Engineer: The target is a fungal thioredoxin peroxidase: MRSLRLGAKRFSVLSARRIAVGDAIPSAQLSKRGPGDTVDIAERVKAGKHLIVGVPGAFSPACSASHVPGYLVAWKTLHDKGVEGIHVVAVNDAFVTSAWAQSLGAEGSLEILADPAGEFTRAIDMEFDASKFFGNPRSKRYAMLVEDGRVKKIFLEPDSTGLDVSRAEEVARNI

The starting nanobody, numbered sequentially along its chain, is: DVQLQASGGGSVQAGGSLRLSCVASQNLRSLGYMGWYRQVPGSQRERVALIYEDLTNYAGSVEGRFTISRDNAKNSIYLQMNNLKPEDSAVYYCRAMSSGDYWGQGTQVTVSS

Modelled complex:
């Protein structure tokens, strides 16, 4: 029993600390098309300019009707500003996020990734207690501009679930 | 409730053109993101084009050949389809993503070689 891993815990420090400008994106396995189809988000954004977009839930009204469709229509504008990839992250299983991506027609413009255990979301301290509405902790709504694996700008909704500063139009205007 | 009426489908030879129309029952300014999807029997619906204000997004297979547009005065969006190919044959659906998710009835496009 090693509770040990005392040294390891120090190295994984502050996984509960909110990610800030200048921080590296932590390594975490996210699922793309199914539970066995994983990608490491840190490797995904290691080089070039990327957007990571956190949402409270796949298929939820604001996410499905406004937030993510905004990034679909803004894709070319963001790409012309140097954004090479847009990565939407939801605390859901990959079967749900895969069906959601298909419903939106996301393929070819942005990718939707599942964080089924909330590992990435907790590692960047973007989790909030959504149990009353969703039945489990979920991601706050945010967008992050990442350059060469490090956070350059964070658009975090002040009330966790609103849709204002992280809206694609606002992000495009401010990057 | 938003109702969407799609029209303009038909049969054309490869290389031809068609223009699809979708009339909404509400002012387009009160609607959010709109677009066109298409479906071949036995397959899932796929995105063709999306529009919001002056921003557009196209599937790679249609970019450069199709143009989505909107006319707020007529509460309509359009899909101009040029240089049509047999693989463009499908049922085309318009969609509005506002406070809800609304689909029009499909309109058949058939492109013969």

Where does it sit?

Analyst: On a mostly helical patch. Binder Y33 and CDR2 gather around the target's V73, CDR3 reaches target A65, P69 and S103, and the framework meets target residues from Q102 to S109. All structures and binding changes here are computational predictions, not observations. Mutations are always in the binder, their contact partners are in the target, and the parent is the best design so far.

Engineer: R95 in CDR3 hydrogen-bonds to target S103, including its backbone. Does R to Y at position 95 improve binding?

Analyst: No, predicted binding is worse, with no reliable pose. Tyrosine probably cannot reproduce arginine's flexible reach and hydrogen bonds. R95 stays.

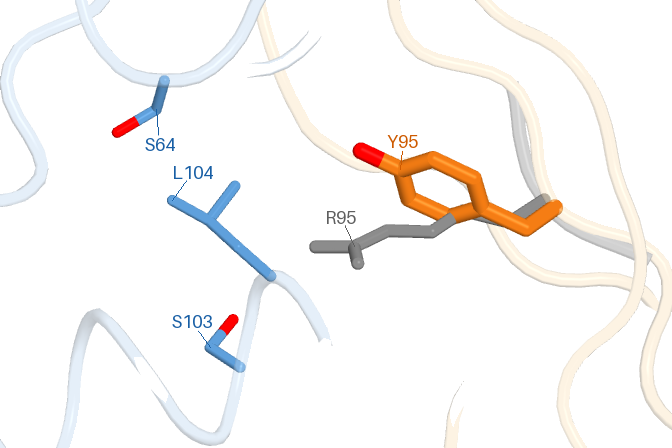
R to Y at position 95, overlaid on the parent's pose near target S64, S103 and L104, with the old side chain gray, the new orange and the target blue. Here and below, any dashes link polar atoms that lie close in one sampled model; only those that persist from model to model count as bonds in the text.

Engineer: Take M to V at position 34, L to I at 50 and T to F at 56. M34 has no lasting contact, while in CDR2 L50 rests on L72 and V73, and T56 grazes V73. Is binding more or less avid?

Analyst: More avid, the model suggests, so this becomes the parent. V34 stays off the target, I50 keeps only V73, and F56 still just grazes it. These contacts don't explain the gain, and no single mutation can claim it.

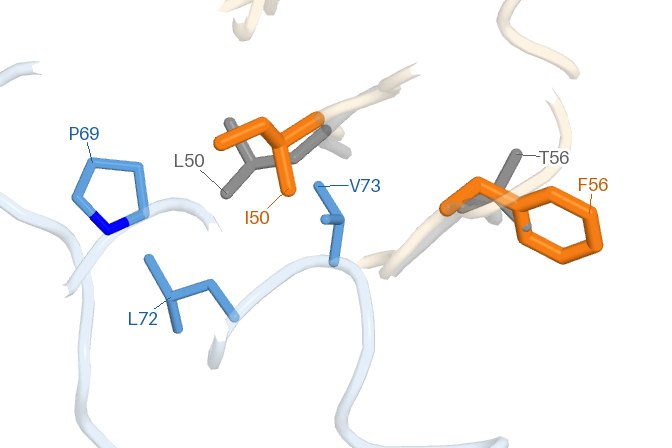
L to I at position 50 and T to F at 56, near target P69, L72 and V73.

Engineer: Would I to V at position 50, F to L at 56 and R to N at 95 leave binding unaffected? The first two residues meet V73, and R95 bonds to S103's backbone.

Analyst: No, predicted binding drops steeply, without a dependable pose. Shorter side chains may fail to reach their partners, but the three effects are entangled.

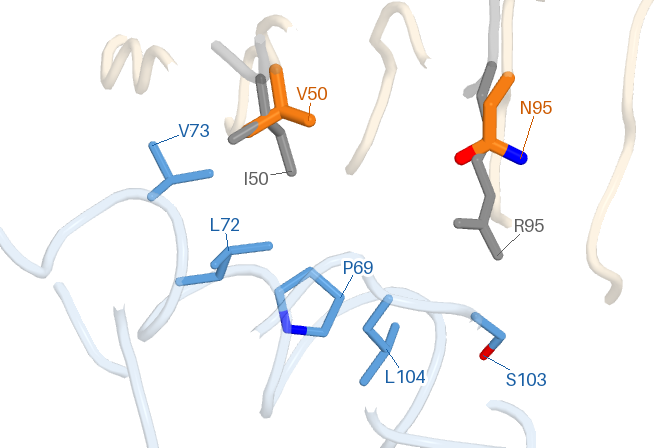
R to N at position 95 and I to V at 50, near target L72, V73 and S103.

Engineer: S98 in CDR3 brushes A65. What is your verdict on S to Y at position 98?

Analyst: Neutral; computed binding is about flat. Y98 lies against S66 and forms a backbone hydrogen bond with A65, while binder F56 gains one with V73. More contacts apparently bring no net benefit, so S98 stays.

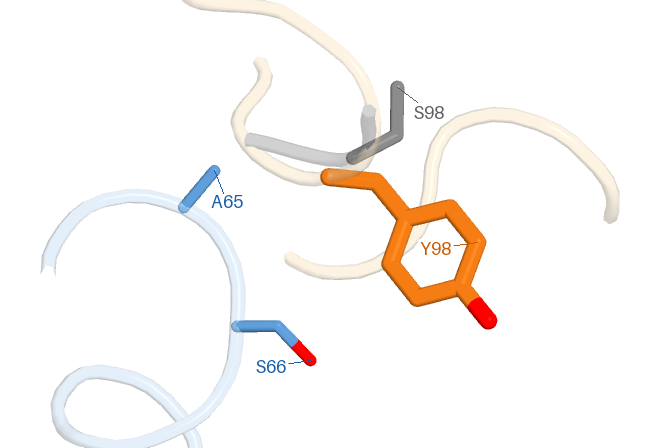
S to Y at position 98, beside target A65 and S66.

Engineer: Y33 in CDR1 covers A65, S66, P69, G70 and V73; I50 meets V73 and R95 meets S103. Do Y to S at position 33, I to F at 50 and R to Y at 95 make the binder stick better?

Analyst: No, expected binding is far worse, and the pose is uncertain. Y95 was already unfavourable alone, and losing the broad ring at 33 plausibly adds damage.

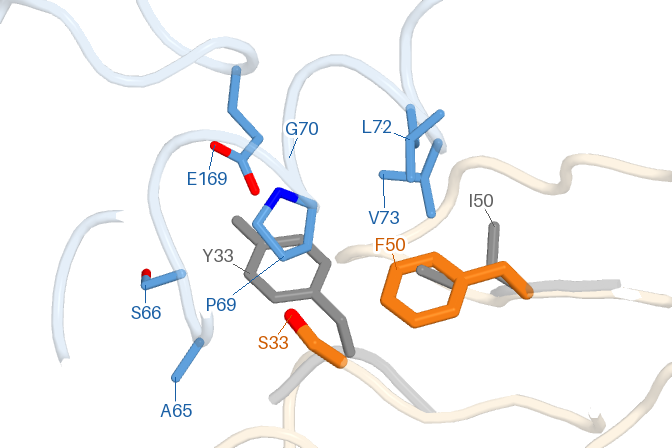
Y to S at position 33 and I to F at 50, overlaid on the parent's pose near target P69, G70 and V73.

Engineer: Both Y33 and I50 press on V73. Do Y to H at position 33 and I to S at 50 improve binding?

Analyst: No, predicted binding is much worse, with no trustworthy pose. Smaller, more polar side chains probably cover this nonpolar surface poorly, though either could be responsible.

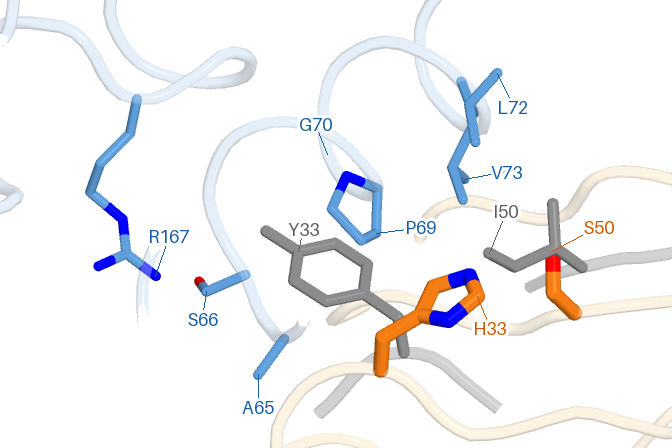
Y to H at position 33 and I to S at 50, near target P69, L72 and V73.

Engineer: F56 only skims V73. After F to L at position 56 alone, is binding more or less avid?

Analyst: Less avid, by prediction, so F56 stays. L56 skims V73 too, leaving the loss unexplained by contacts. Perhaps the ring supports the shape of CDR2.

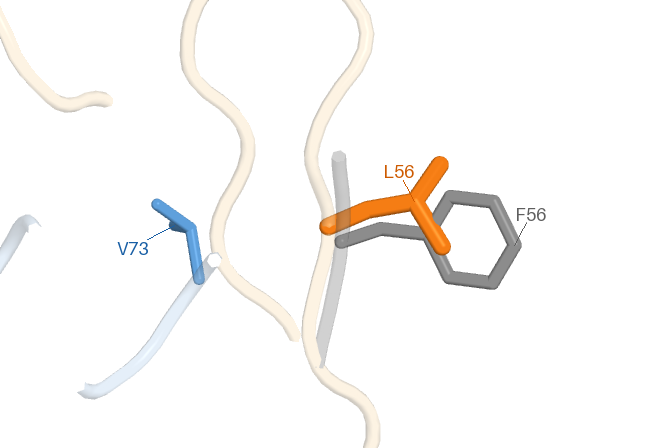
F to L at position 56, beside target V73.

Engineer: I50 and Y52 in CDR2 both lean on V73. Would I to V at position 50 and Y to F at 52 leave binding unaffected?

Analyst: No, computed binding falls sharply, and no pose is convincing. Only a methyl group and a hydroxyl are lost, suggesting an exacting fit for at least one of them.

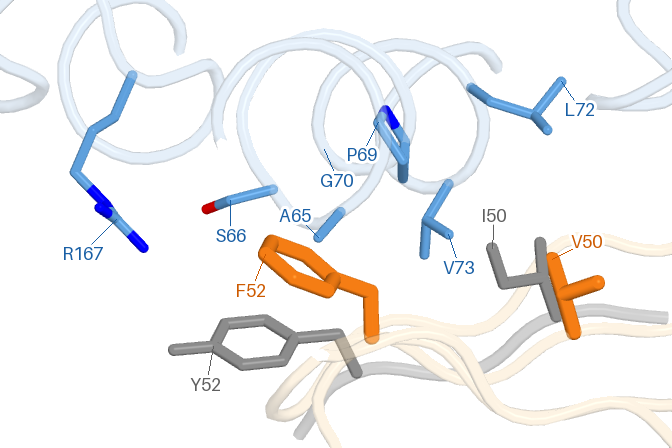
Y to F at position 52 and I to V at 50, near target L72, V73 and R167.

Engineer: What is your verdict on Y to W at position 33, R to Q at 95 and G to F at 100? Y33 spans the patch around P69, R95 bonds to S103, and G100 in CDR3 has no lasting contact.

Analyst: Strongly unfavourable in the prediction, with no reliable pose. Tryptophan may crowd the helix, glutamine may fall short, or phenylalanine may distort the loop; this variant cannot say which.

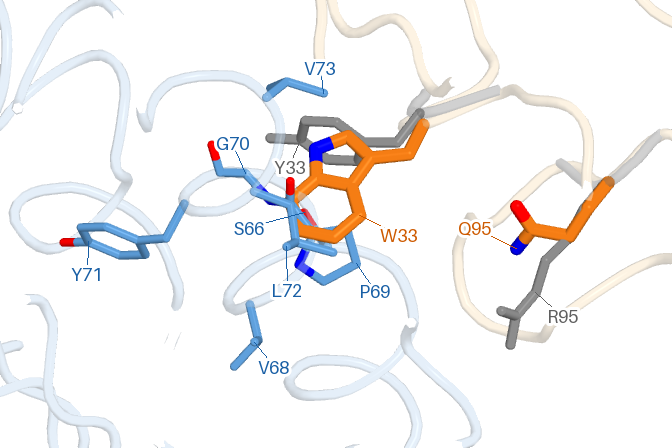
Y to W at position 33 and R to Q at 95, overlaid on the parent's pose near target S66, P69 and V73.

Engineer: Back to S98 and its light touch on A65. Does S to I at position 98 make the binder stick better?

Analyst: No, predicted binding is far worse, and the pose becomes uncertain. Tyrosine was tolerated, so size alone is an unlikely cause. Isoleucine's branching next to the backbone may strain the loop.

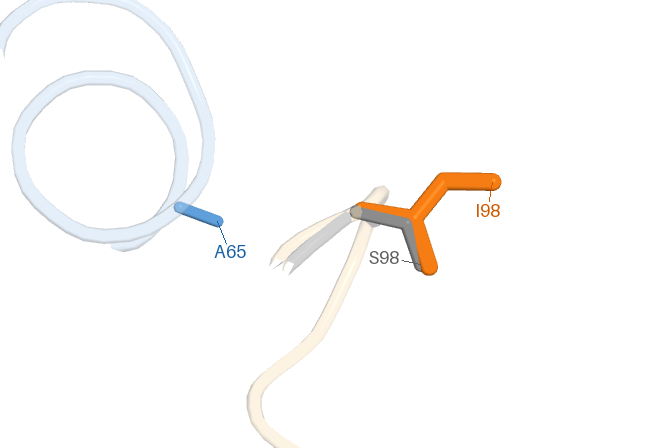
S to I at position 98, beside target A65.

Engineer: In the parent, M97 in CDR3 makes only glancing contact with S64, A65 and P69. Does M to F at position 97 improve binding?

Analyst: Yes, in the model, and it is carried forward. F97 settles against A65 and P69, and binder I50 regains L72. A flat, rigid ring probably covers alanine and proline better than flexible methionine does.

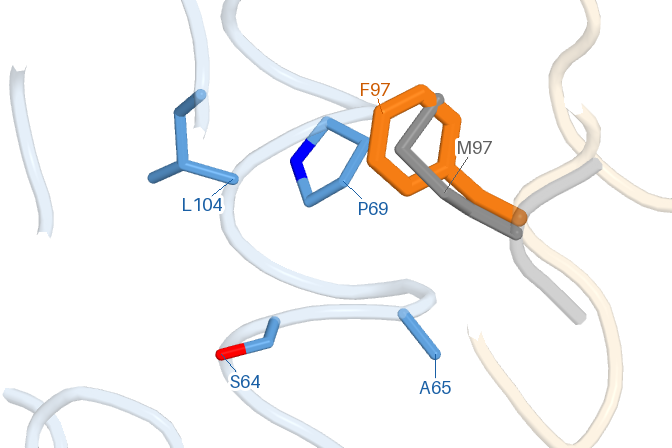
M to F at position 97, near target S64, A65, P69 and L104.

Engineer: L55 in CDR2 rests on V73 and A74. After L to F at position 55, is binding more or less avid?

Analyst: Apparently neither; predicted binding is about unchanged. F55 keeps both contacts and adds T77 and E169, but those polar partners may offer a ring little. L55 stays.

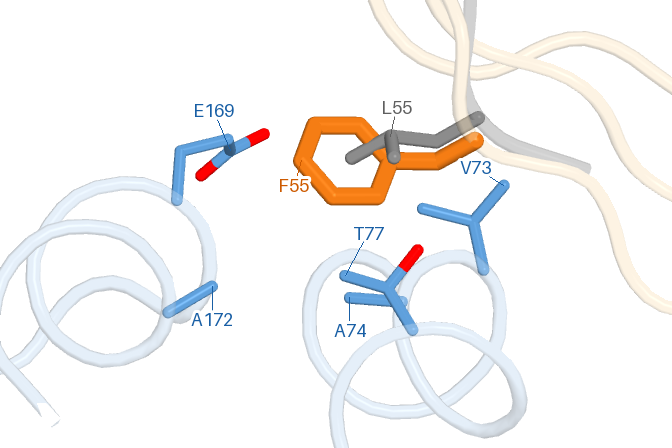
L to F at position 55, near target V73, A74, T77 and E169.

Engineer: Neither G32 in CDR1 nor E53 in CDR2 has a lasting contact. Would G to K at position 32 and E to R at 53 leave binding unaffected?

Analyst: No, predicted binding rises, making this the parent. K32 forms a salt bridge with E169, though it also nears the like-charged R167. R53 stays off the target, and binder L55 gains T77. The bridge is a plausible cause, but neither mutation is tested alone.

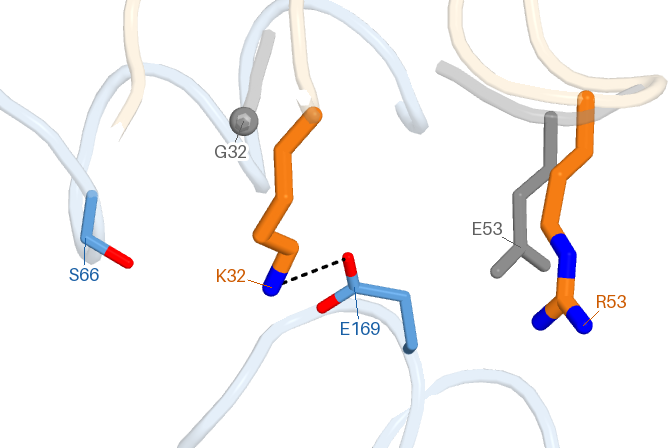
G to K at position 32 and E to R at 53, near target S66 and E169.

Engineer: S99 in CDR3 hardly meets A65. What is your verdict on S to G at position 99?

Analyst: Very unfavourable; expected binding plunges, with no dependable pose. So faint a contact doesn't explain that. Glycine may leave the loop too flexible. S99 stays.

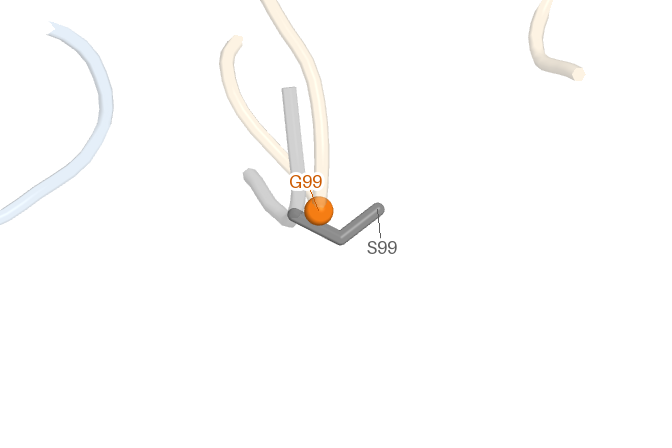
S to G at position 99, overlaid on the parent's pose, with no target residue close enough to draw.

Engineer: D54 in CDR2 has no steady partner. Does D to E at position 54 make the binder stick better?

Analyst: No, computed binding stays roughly where it was. E54 keeps the charge and also finds no partner, which probably explains it. D54 stays.

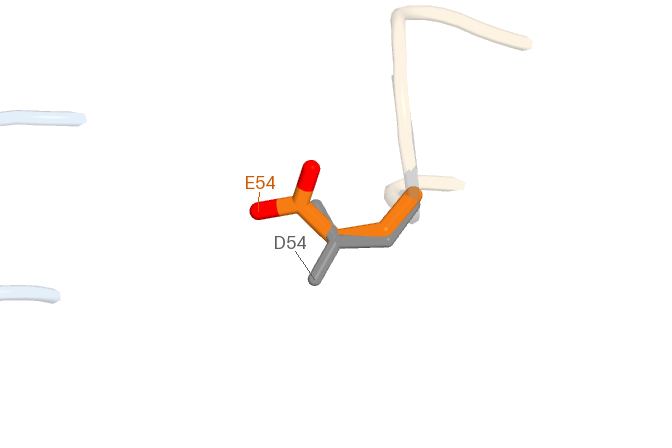
D to E at position 54, with no target residue close enough to draw.

Engineer: L55 lies on V73, A74 and T77, and F97 on A65 and P69. Do L to D at position 55 and F to L at 97 improve binding?

Analyst: No, predicted binding is far worse, without a credible pose. Placing a charge against nonpolar residues and removing the ring could each be costly.

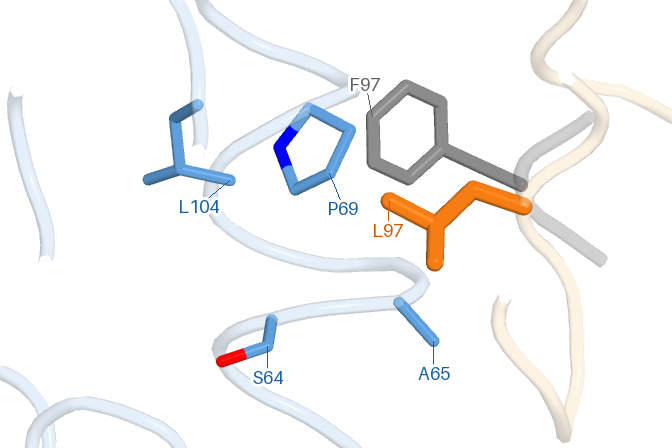
F to L at position 97, overlaid on the parent's pose near target A65 and P69.

Engineer: Which design is best overall?

Analyst: The one carrying K32, V34, I50, R53, F56 and F97. It has a confidently modelled interface and is predicted to bind far better than the start: DVQLQASGGGSVQAGGSLRLSCVASQNLRSLKYVGWYRQVPGSQRERVAIIYRDLFNYAGSVEGRFTISRDNAKNSIYLQMNNLKPEDSAVYYCRAFSSGDYWGQGTQVTVSS

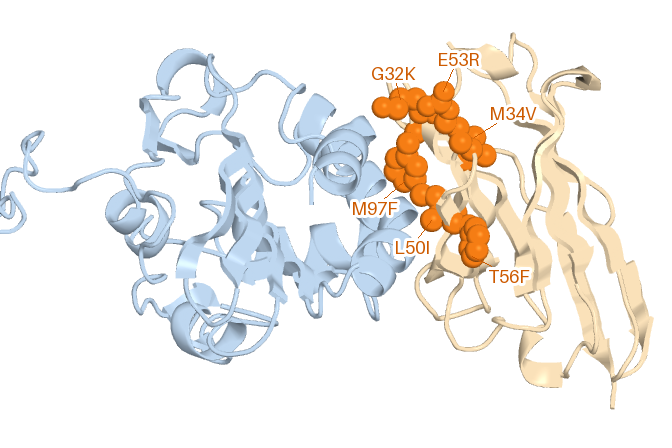
The final complex, with the target pale blue, the binder pale orange and side chains that differ from the start as orange spheres.

Engineer: What does this target want from a binder?

Analyst: The predictions favor aromatic and nonpolar cover from target A65 to A74, supplied by binder Y33, I50, Y52, F97 and leucine or phenylalanine at 55. They prefer phenylalanine to leucine at 56, where it ends up against target K76.

Around that core they favor polar partners: binder R95 for the backbone of target S103, and possibly K32 for target E169. Binder Y37, Q44, R45, R47 and N57 add hydrogen bonds, though none is varied here.

They argue against tyrosine at 95, isoleucine at 98 and glycine at 99. Shrinking the core residues or making them polar also looks risky, although that evidence comes from combined mutations. Extra contacts alone, as with rings at 55 and 98, need not improve predicted binding.